# Reading the interface between a minibinder and TusD

The binder covers a surface of the sulfurtransferase TusD where a largely hydrophobic helix face lies beside strands and loops, with several arginines nearby. The binder itself is a helical miniprotein of 71 residues.

TusD sequence: MLSYCLLVTGPAYGTQQASSALQFAQALLAEGHKLESVFFYREGVLNANQLTSPANDEFDLVRGWQQLGDVHQVALNVCVAAALRRGIADSQQATQLNLVGANLQPGFILSGLGELAQSVLTYDRVIQF

Starting binder: GYIPTKADYRDIRRLAAGVVKSKADAKRHLRRARQTSSRGLRASYLDAEAADLNQIRFLYMIMHQFRNGPD

In silico complex, binder last:
């Protein structure tokens, strides 16, 4: 059993980076490994956009991540700086910055590169997508 | 350009200490691999060294992000 963090830098749609990461997460959990967290950085923050509305026949990756986090107690950490510069905000940031609204998907938490640094120093494996 | 904060420099120092530790671990794993006669145990030590080297690459990548600002 190894402890893992996933670093996701690809958007929810338009590449295979995030879908591959979710499939990897499900596989490592099925093998009895421990997925401690997923850190969303750069374009990966778009995986936490509540306003994402895929077609009916598409896999809903945003809610797929939320379900993973809820069912398996996996922390879903989103880089706050990367999120804000790409239009992703929670209620606290939206109020503080006078934005029109918040759109962070429930189950995700805004965090910083300090959290990623701690993960790299603490867990057995960090895998980038 | 970006100017790192005091917290950024603190995290850079922690990551740099992590690099020192991972380099020492890699050297230790390689030394143990060279000293053992067991092929299975040698393979395990070489796998551990490879993991240490990969972690060093990750630590440097993250330090770069702290120095140049979040993207």
């Amino acid at each position: 059993m190894l402890s893992y963090c996933l670093l996701v830098t690809g958007p929810a749609y338009g590449t295979q980076q995030a879908s591959s990461a979710l499939q990897f997460a499900q596989a490592l959990l099925a093998e009895g490994h421990k997925l401690e967290s997923v850190f969303f950085y750069r374009e990966g923050v778009l995986n936490a956009n509540q306003l994402t509305s895929p077609a009916n026949d598409e896999f809903d990756l945003v809610r797929g991540w939320q379900q993973l986090g809820d069912v398996h107690q996996v922390a879903l950490n989103v880089c706050v700086a990367a999120a804000l510069r790409r239009g992703i905000a929670d209620s606290q940031q939206a109020t503080q910055l006078n934005l029109v609204g918040a759109n962070l998907q429930p189950g995700f938490i805004l965090s910083g590169l300090g959290e990623l640094a701690q993960s790299v120093l603490t867990y057995d494996r960090v895998i980038q997508f | 350009g970006y100017i790192p904060t005091k917290a950024d420099y603190r995290d850079i120092r922690r990551l740099a200490a992590g690099v020192v530790k991972s380099k020492a671990d890699a050297k230790r794993h390689l030394r143990r691999a060279r000293q053992t006669s067991s092929r299975g145990l040698r393979a395990s030590y070489l796998d551990a060294e490879a993991a240490d080297l990969n972690q060093i690459r990750f630590l440097y990548m993250i330090m770069h992000q702290f120095r140049n600002g979040p993207d």

Nothing here is measured experimentally; all structures and binding effects are computational predictions. Each variant is made from, and compared with, the parent, meaning the best design so far. Edited residues always belong to the binder.

## Variant 1: L15W and Q65F

Problem: L15, in the first helix, rests against TusD A117 and L121. Q65, in the second, packs against TusD Y41 and hydrogen-bonds to it. What do L15W and Q65F do?

Solution: They are predicted to impair binding, and the parent stays. The binder cannot be placed reliably, so excess bulk and a lost hydrogen bond are only possible causes.

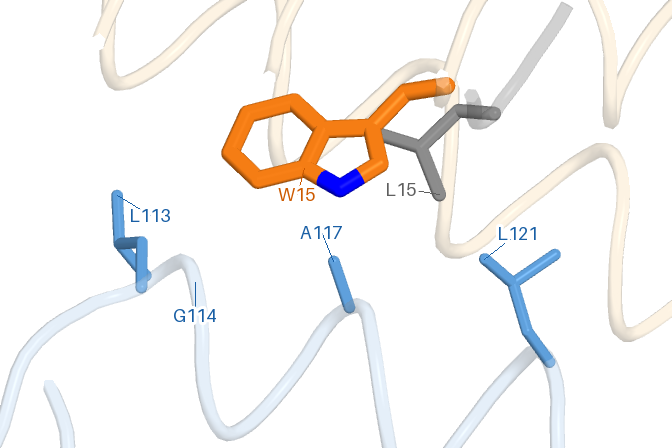
L15W beside TusD L113, G114, A117 and L121, with the old side chain gray, the new one orange and target residues blue. The close-ups each come from a single predicted structure, whose polar contacts are dashed; some don't hold up in repeat predictions, and the text doesn't count them.

## Variant 2: Q65L

Problem: Q65L alone replaces the glutamine that hydrogen-bonds to TusD Y41. How does leucine compare?

Solution: Predicted affinity decreases, so Q65 remains. No dependable pose emerges, but leucine's side chain cannot hydrogen-bond, which suggests this site prefers a polar group.

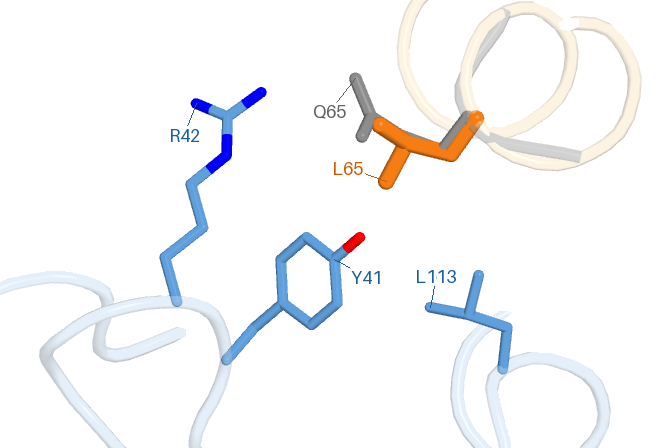
Q65L beside TusD Y41, R42 and L113.

## Variant 3: I62Y and D71M

Problem: I62, in the second helix, touches TusD L116, A117 and V120. Terminal D71 forms salt bridges with TusD R42, R85 and R86. What follows from I62Y with D71M?

Solution: The modelled interaction gets weaker, and neither edit is kept. The bound arrangement is uncertain. Tyrosine may crowd the target helix, but its effect cannot be separated from methionine's.

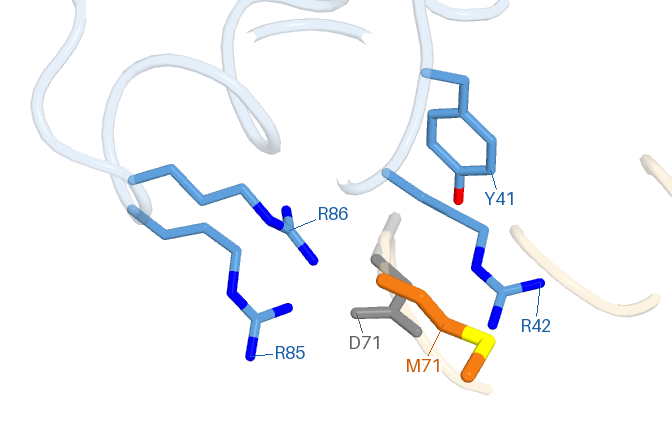
D71M beside TusD Y41, R42, R85 and R86.

## Variant 4: Q55R

Problem: Q55, in the second helix, hydrogen-bonds to the backbone of TusD V120. What does Q55R change?

Solution: Predicted affinity increases greatly, and this variant becomes the parent. R55 keeps that bond, packs against V120 and also bonds to the backbone of TusD Y123 and D124. Arginine's reach and multiple donors probably suit these backbone carbonyls.

Nearby, binder D47 gains a salt bridge with TusD R125, binder A51 packs against that arginine, and binder N54 bonds to the backbone of TusD V126. Binder D71 loses its bridge to TusD R86.

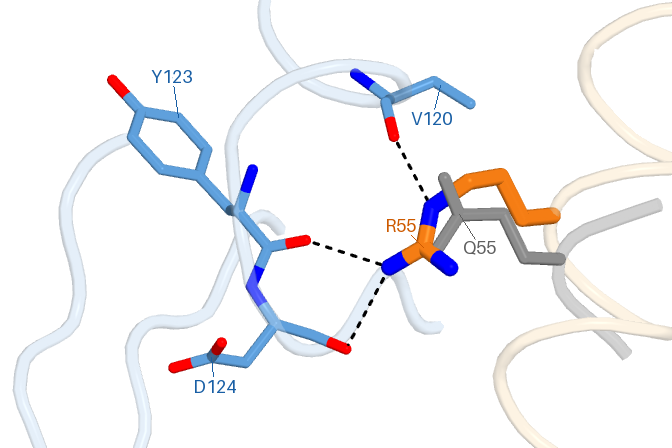
Q55R beside TusD V120, Y123 and D124.

## Variant 5: A51L and D71N

Problem: A51, in the second helix, touches TusD R125, while D71 packs and pairs its charge with TusD R42. How do A51L and D71N fare?

Solution: The pair is predicted to impair binding and is dropped. L51 still touches R125, and N71 trades R42 for a hydrogen bond to TusD R85. Binder D47 loses its salt bridge, and binder R55 its packing against TusD V120. These losses may explain the result, though neither edit is isolated.

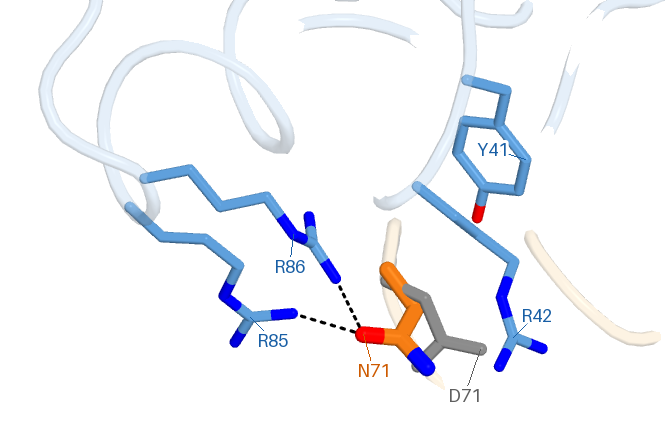
D71N beside TusD Y41, R42, R85 and R86.

## Variant 6: F58L

Problem: F58, in the second helix, lies against TusD L7, V120, V126 and Q128. What is the effect of F58L?

Solution: The modelled interaction gets stronger, and L58 is carried forward. It touches only V120 and V126, while binder R57 gains a hydrogen bond to TusD Q128. The smaller side chain may preserve the central hydrophobic contact while making room for that bond.

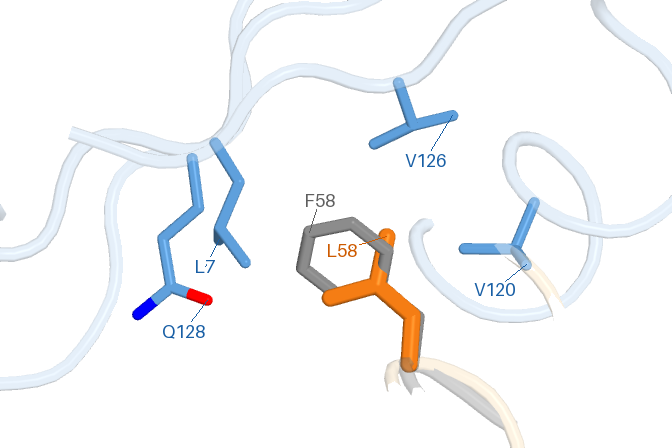
F58L beside TusD L7, V120, V126 and Q128.

## Variant 7: F66H

Problem: F66, late in the second helix, contacts TusD L113. What happens with F66H?

Solution: Predicted affinity is about the same, so F66 stays. H66 makes no lasting contact, and binder R14, L15 and Q65 lose some packing, while the backbone of binder D71 gains a bond to TusD R85. The phenyl ring appears dispensable here.

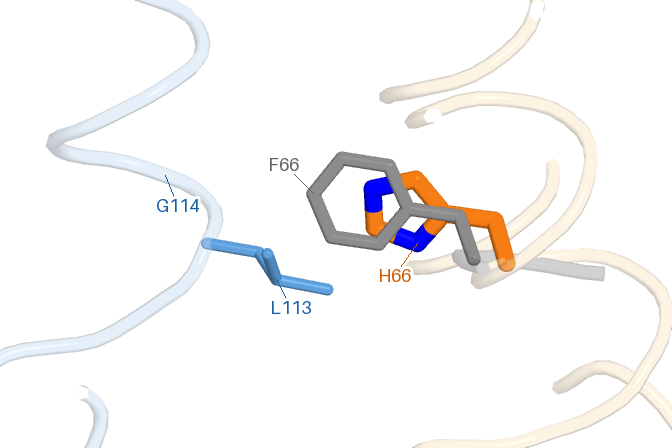
F66H beside TusD L113 and G114.

## Variant 8: L15K and L58S

Problem: L15 meets TusD A117 and L121, and L58 meets TusD V120 and V126. What do L15K and L58S bring?

Solution: Predicted affinity decreases sharply, and both leucines are retained. The model finds no trustworthy pose. Polar side chains probably match this hydrophobic surface poorly, although each edit's share is unknown.

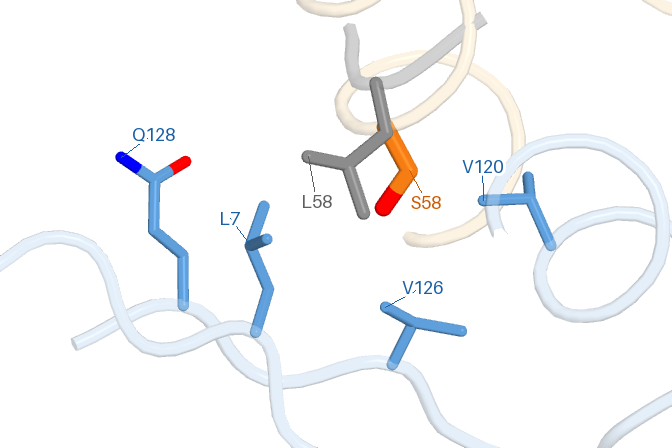
L58S beside TusD L7, V120, V126 and Q128.

## Variant 9: D11M and D71Q

Problem: D11, in the first helix, has no stable target contact. In this parent, D71 forms salt bridges with TusD R42 and R85, and its backbone bonds to TusD Y41 and R86. How does D11M with D71Q compare?

Solution: Together they are predicted to improve binding, and both enter the parent. M11 reaches TusD A117. Q71 gives up the salt bridges but still packs against R42, and its backbone bonds to Y41, R85 and R86. Wider hydrophobic coverage, a better-seated tail or both could be responsible.

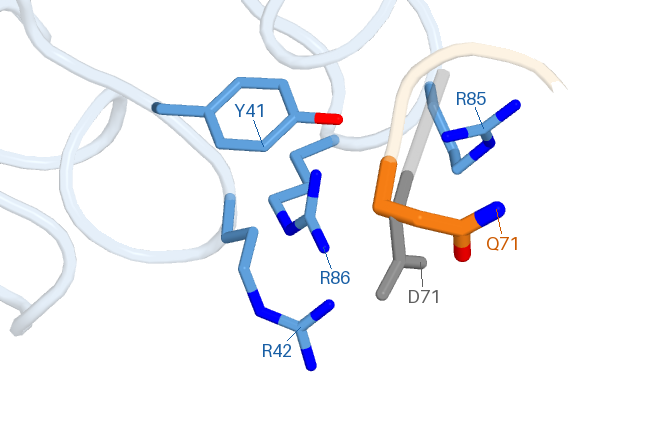
D71Q beside TusD Y41, R42, R85 and R86.

## Variant 10: I62L and Q65D

Problem: I62 sits against TusD L116, A117 and V120, and Q65 bonds to TusD Y41. What results from I62L and Q65D?

Solution: Predicted affinity increases, and both edits are kept. L62 adds TusD L113 to the existing contacts. D65 preserves the Y41 interactions and adds a salt bridge with TusD R42. Binder F66 replaces binder L15 against A117, and binder P70 leaves L113. Better shape fit and charge pairing may both contribute.

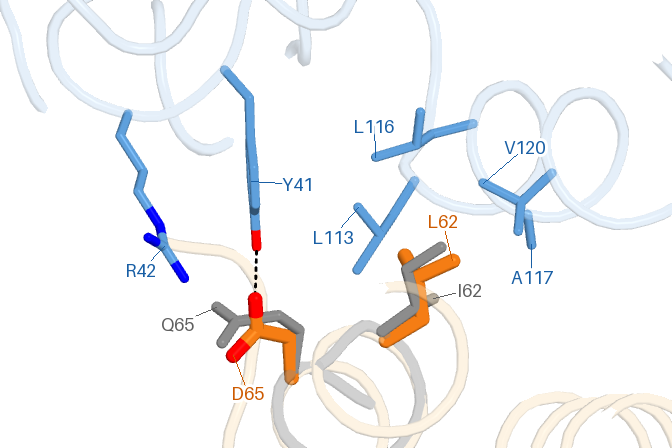
I62L and Q65D beside TusD Y41, R42, L113, L116, A117 and V120.

## Variant 11: S38D

Problem: S38 lies in a binder loop without a persistent target contact. What does S38D do?

Solution: The modelled interaction is essentially unchanged, and the parent stands. D38 also finds no partner, probably because it is too far from TusD.

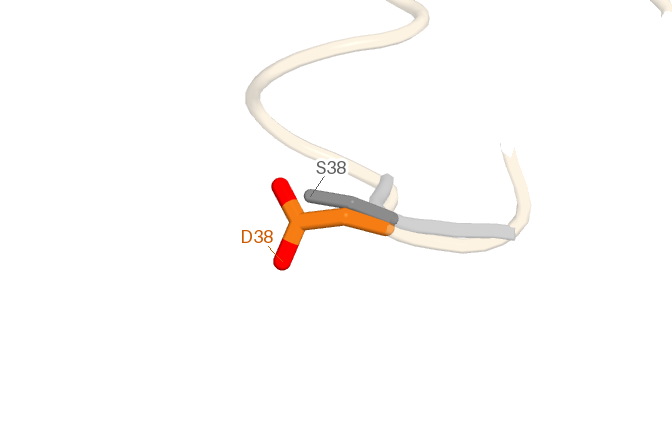
S38D, with no target residue close enough to draw.

## Variant 12: T5S and S38D

Problem: Loop residue T5, like S38, has no regular partner on TusD. What if T5S accompanies S38D?

Solution: Predicted binding stays level, and neither edit is adopted. Both new residues remain off the interface, which likely explains the result.

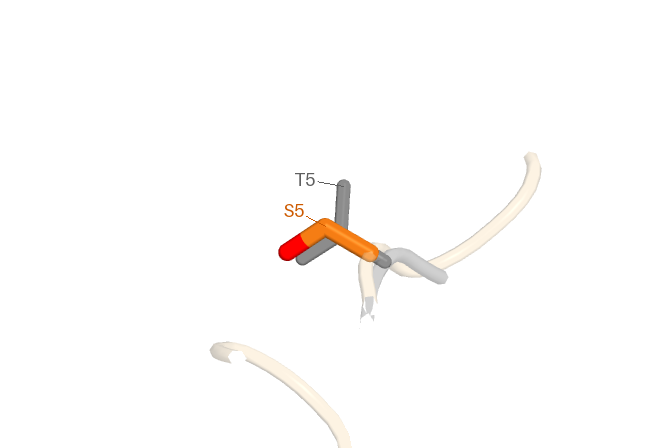
T5S, with no target residue close enough to draw.

## Variant 13: Q71R

Problem: Q71 packs against TusD Y41 and R42, and its backbone bonds to TusD Y41, R85 and R86. How does Q71R fare?

Solution: Predicted affinity hardly moves, so Q71 remains. R71 makes the same contacts, suggesting that the backbone matters more here than side-chain charge.

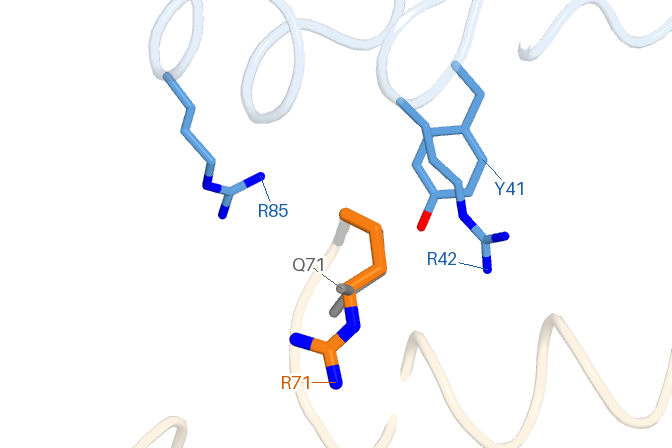
Q71R beside TusD Y41, R42 and R85.

## Variant 14: L62P and Q71I

Problem: L62 contacts TusD L113, L116, A117 and V120, while Q71 lies against TusD Y41 and R42. What follows from L62P with Q71I?

Solution: The modelled interaction gets much weaker, and the pair is discarded. P62 touches only L113, and I71 keeps the backbone bonds but loses packing against Y41. Binder L58 now meets TusD Q128, and binder M61 meets TusD L7 and R42. Proline plausibly distorts the helix and shifts its packing, though Q71I may contribute.

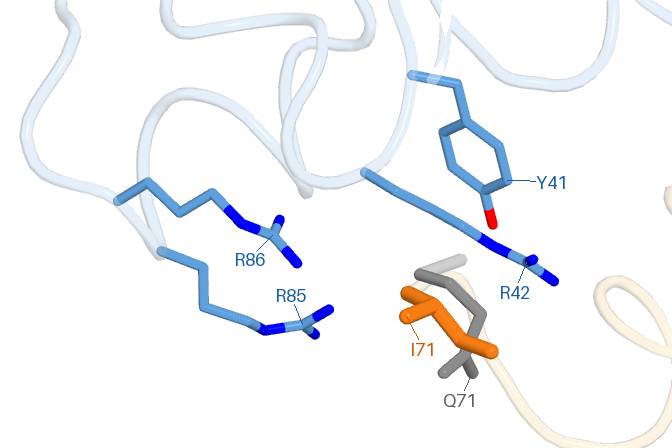
Q71I beside TusD Y41, R42, R85 and R86.

## Variant 15: G18S and L59A

Problem: G18, in the first helix, grazes TusD L121. L59, in the second, rests against TusD V120 and L121. What do G18S and L59A change?

Solution: Little changes in predicted binding, and the parent is retained. S18 still only brushes L121, and A59 has no consistent contact. The contacts do not explain why losing this packing is tolerated.

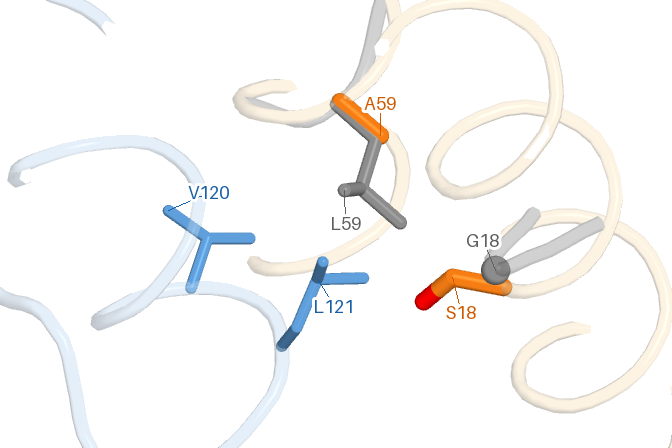
L59A and G18S beside TusD V120 and L121.

## Variant 16: D47Q and P70Q

Problem: D47, in the second helix, forms a salt bridge with TusD R125. P70, in the tail, touches TusD A81 and bonds through its backbone to TusD R85. How do D47Q and P70Q compare?

Solution: Predicted affinity is similar, so neither is kept. Q47 only skims R125, Q70 keeps proline's contacts and adds TusD L113, and binder F66 loses TusD A117. The gains and losses may cancel, or each may be small.

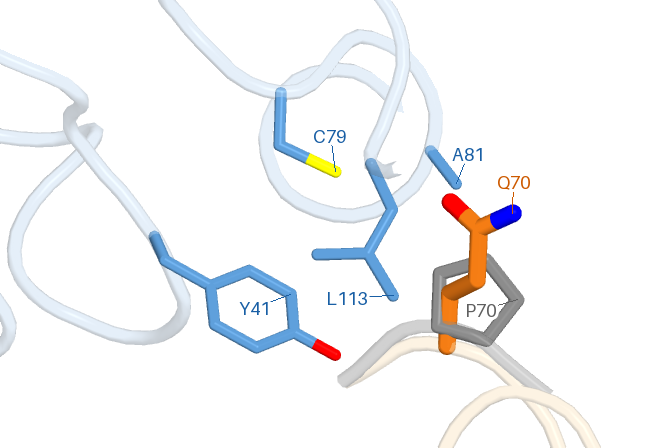
P70Q beside TusD Y41, C79, A81 and L113.

## What TusD wants from a binder

The best design is variant 10, which carries D11M, Q55R, F58L, I62L, Q65D and D71Q. Its interface is modelled with confidence, and its predicted binding is far stronger than that of the start.

Final binder: GYIPTKADYRMIRRLAAGVVKSKADAKRHLRRARQTSSRGLRASYLDAEAADLNRIRLLYMLMHDFRNGPQ

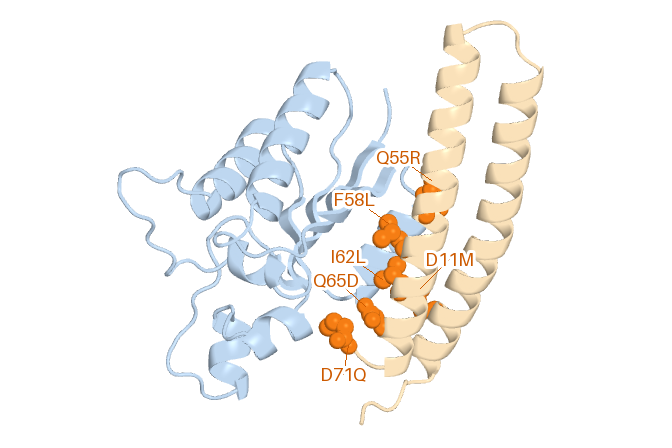
The final complex, with TusD pale blue, the binder pale orange and side chains that differ from the start as orange spheres.

The predictions favor a helix with a hydrophobic middle and polar anchors on either side. Leucines at binder positions 58 and 62 cover TusD L113, L116, A117, V120 and V126, while binder M11 and L15 meet TusD A117 and L121. On one side, arginine at binder position 55 bonds to the target backbone and gives the largest predicted gain. On the other, binder position 65 favors a polar partner for TusD Y41, with aspartate also reaching TusD R42. The tail attaches largely through its backbone, and glutamine or arginine serves at position 71.

The predictions disfavor hydrophobic residues at binder position 65, and prefer leucine to phenylalanine at 58. On the less certain evidence of paired edits, they also argue against tryptophan or lysine at 15, serine at 58, and tyrosine or proline at 62.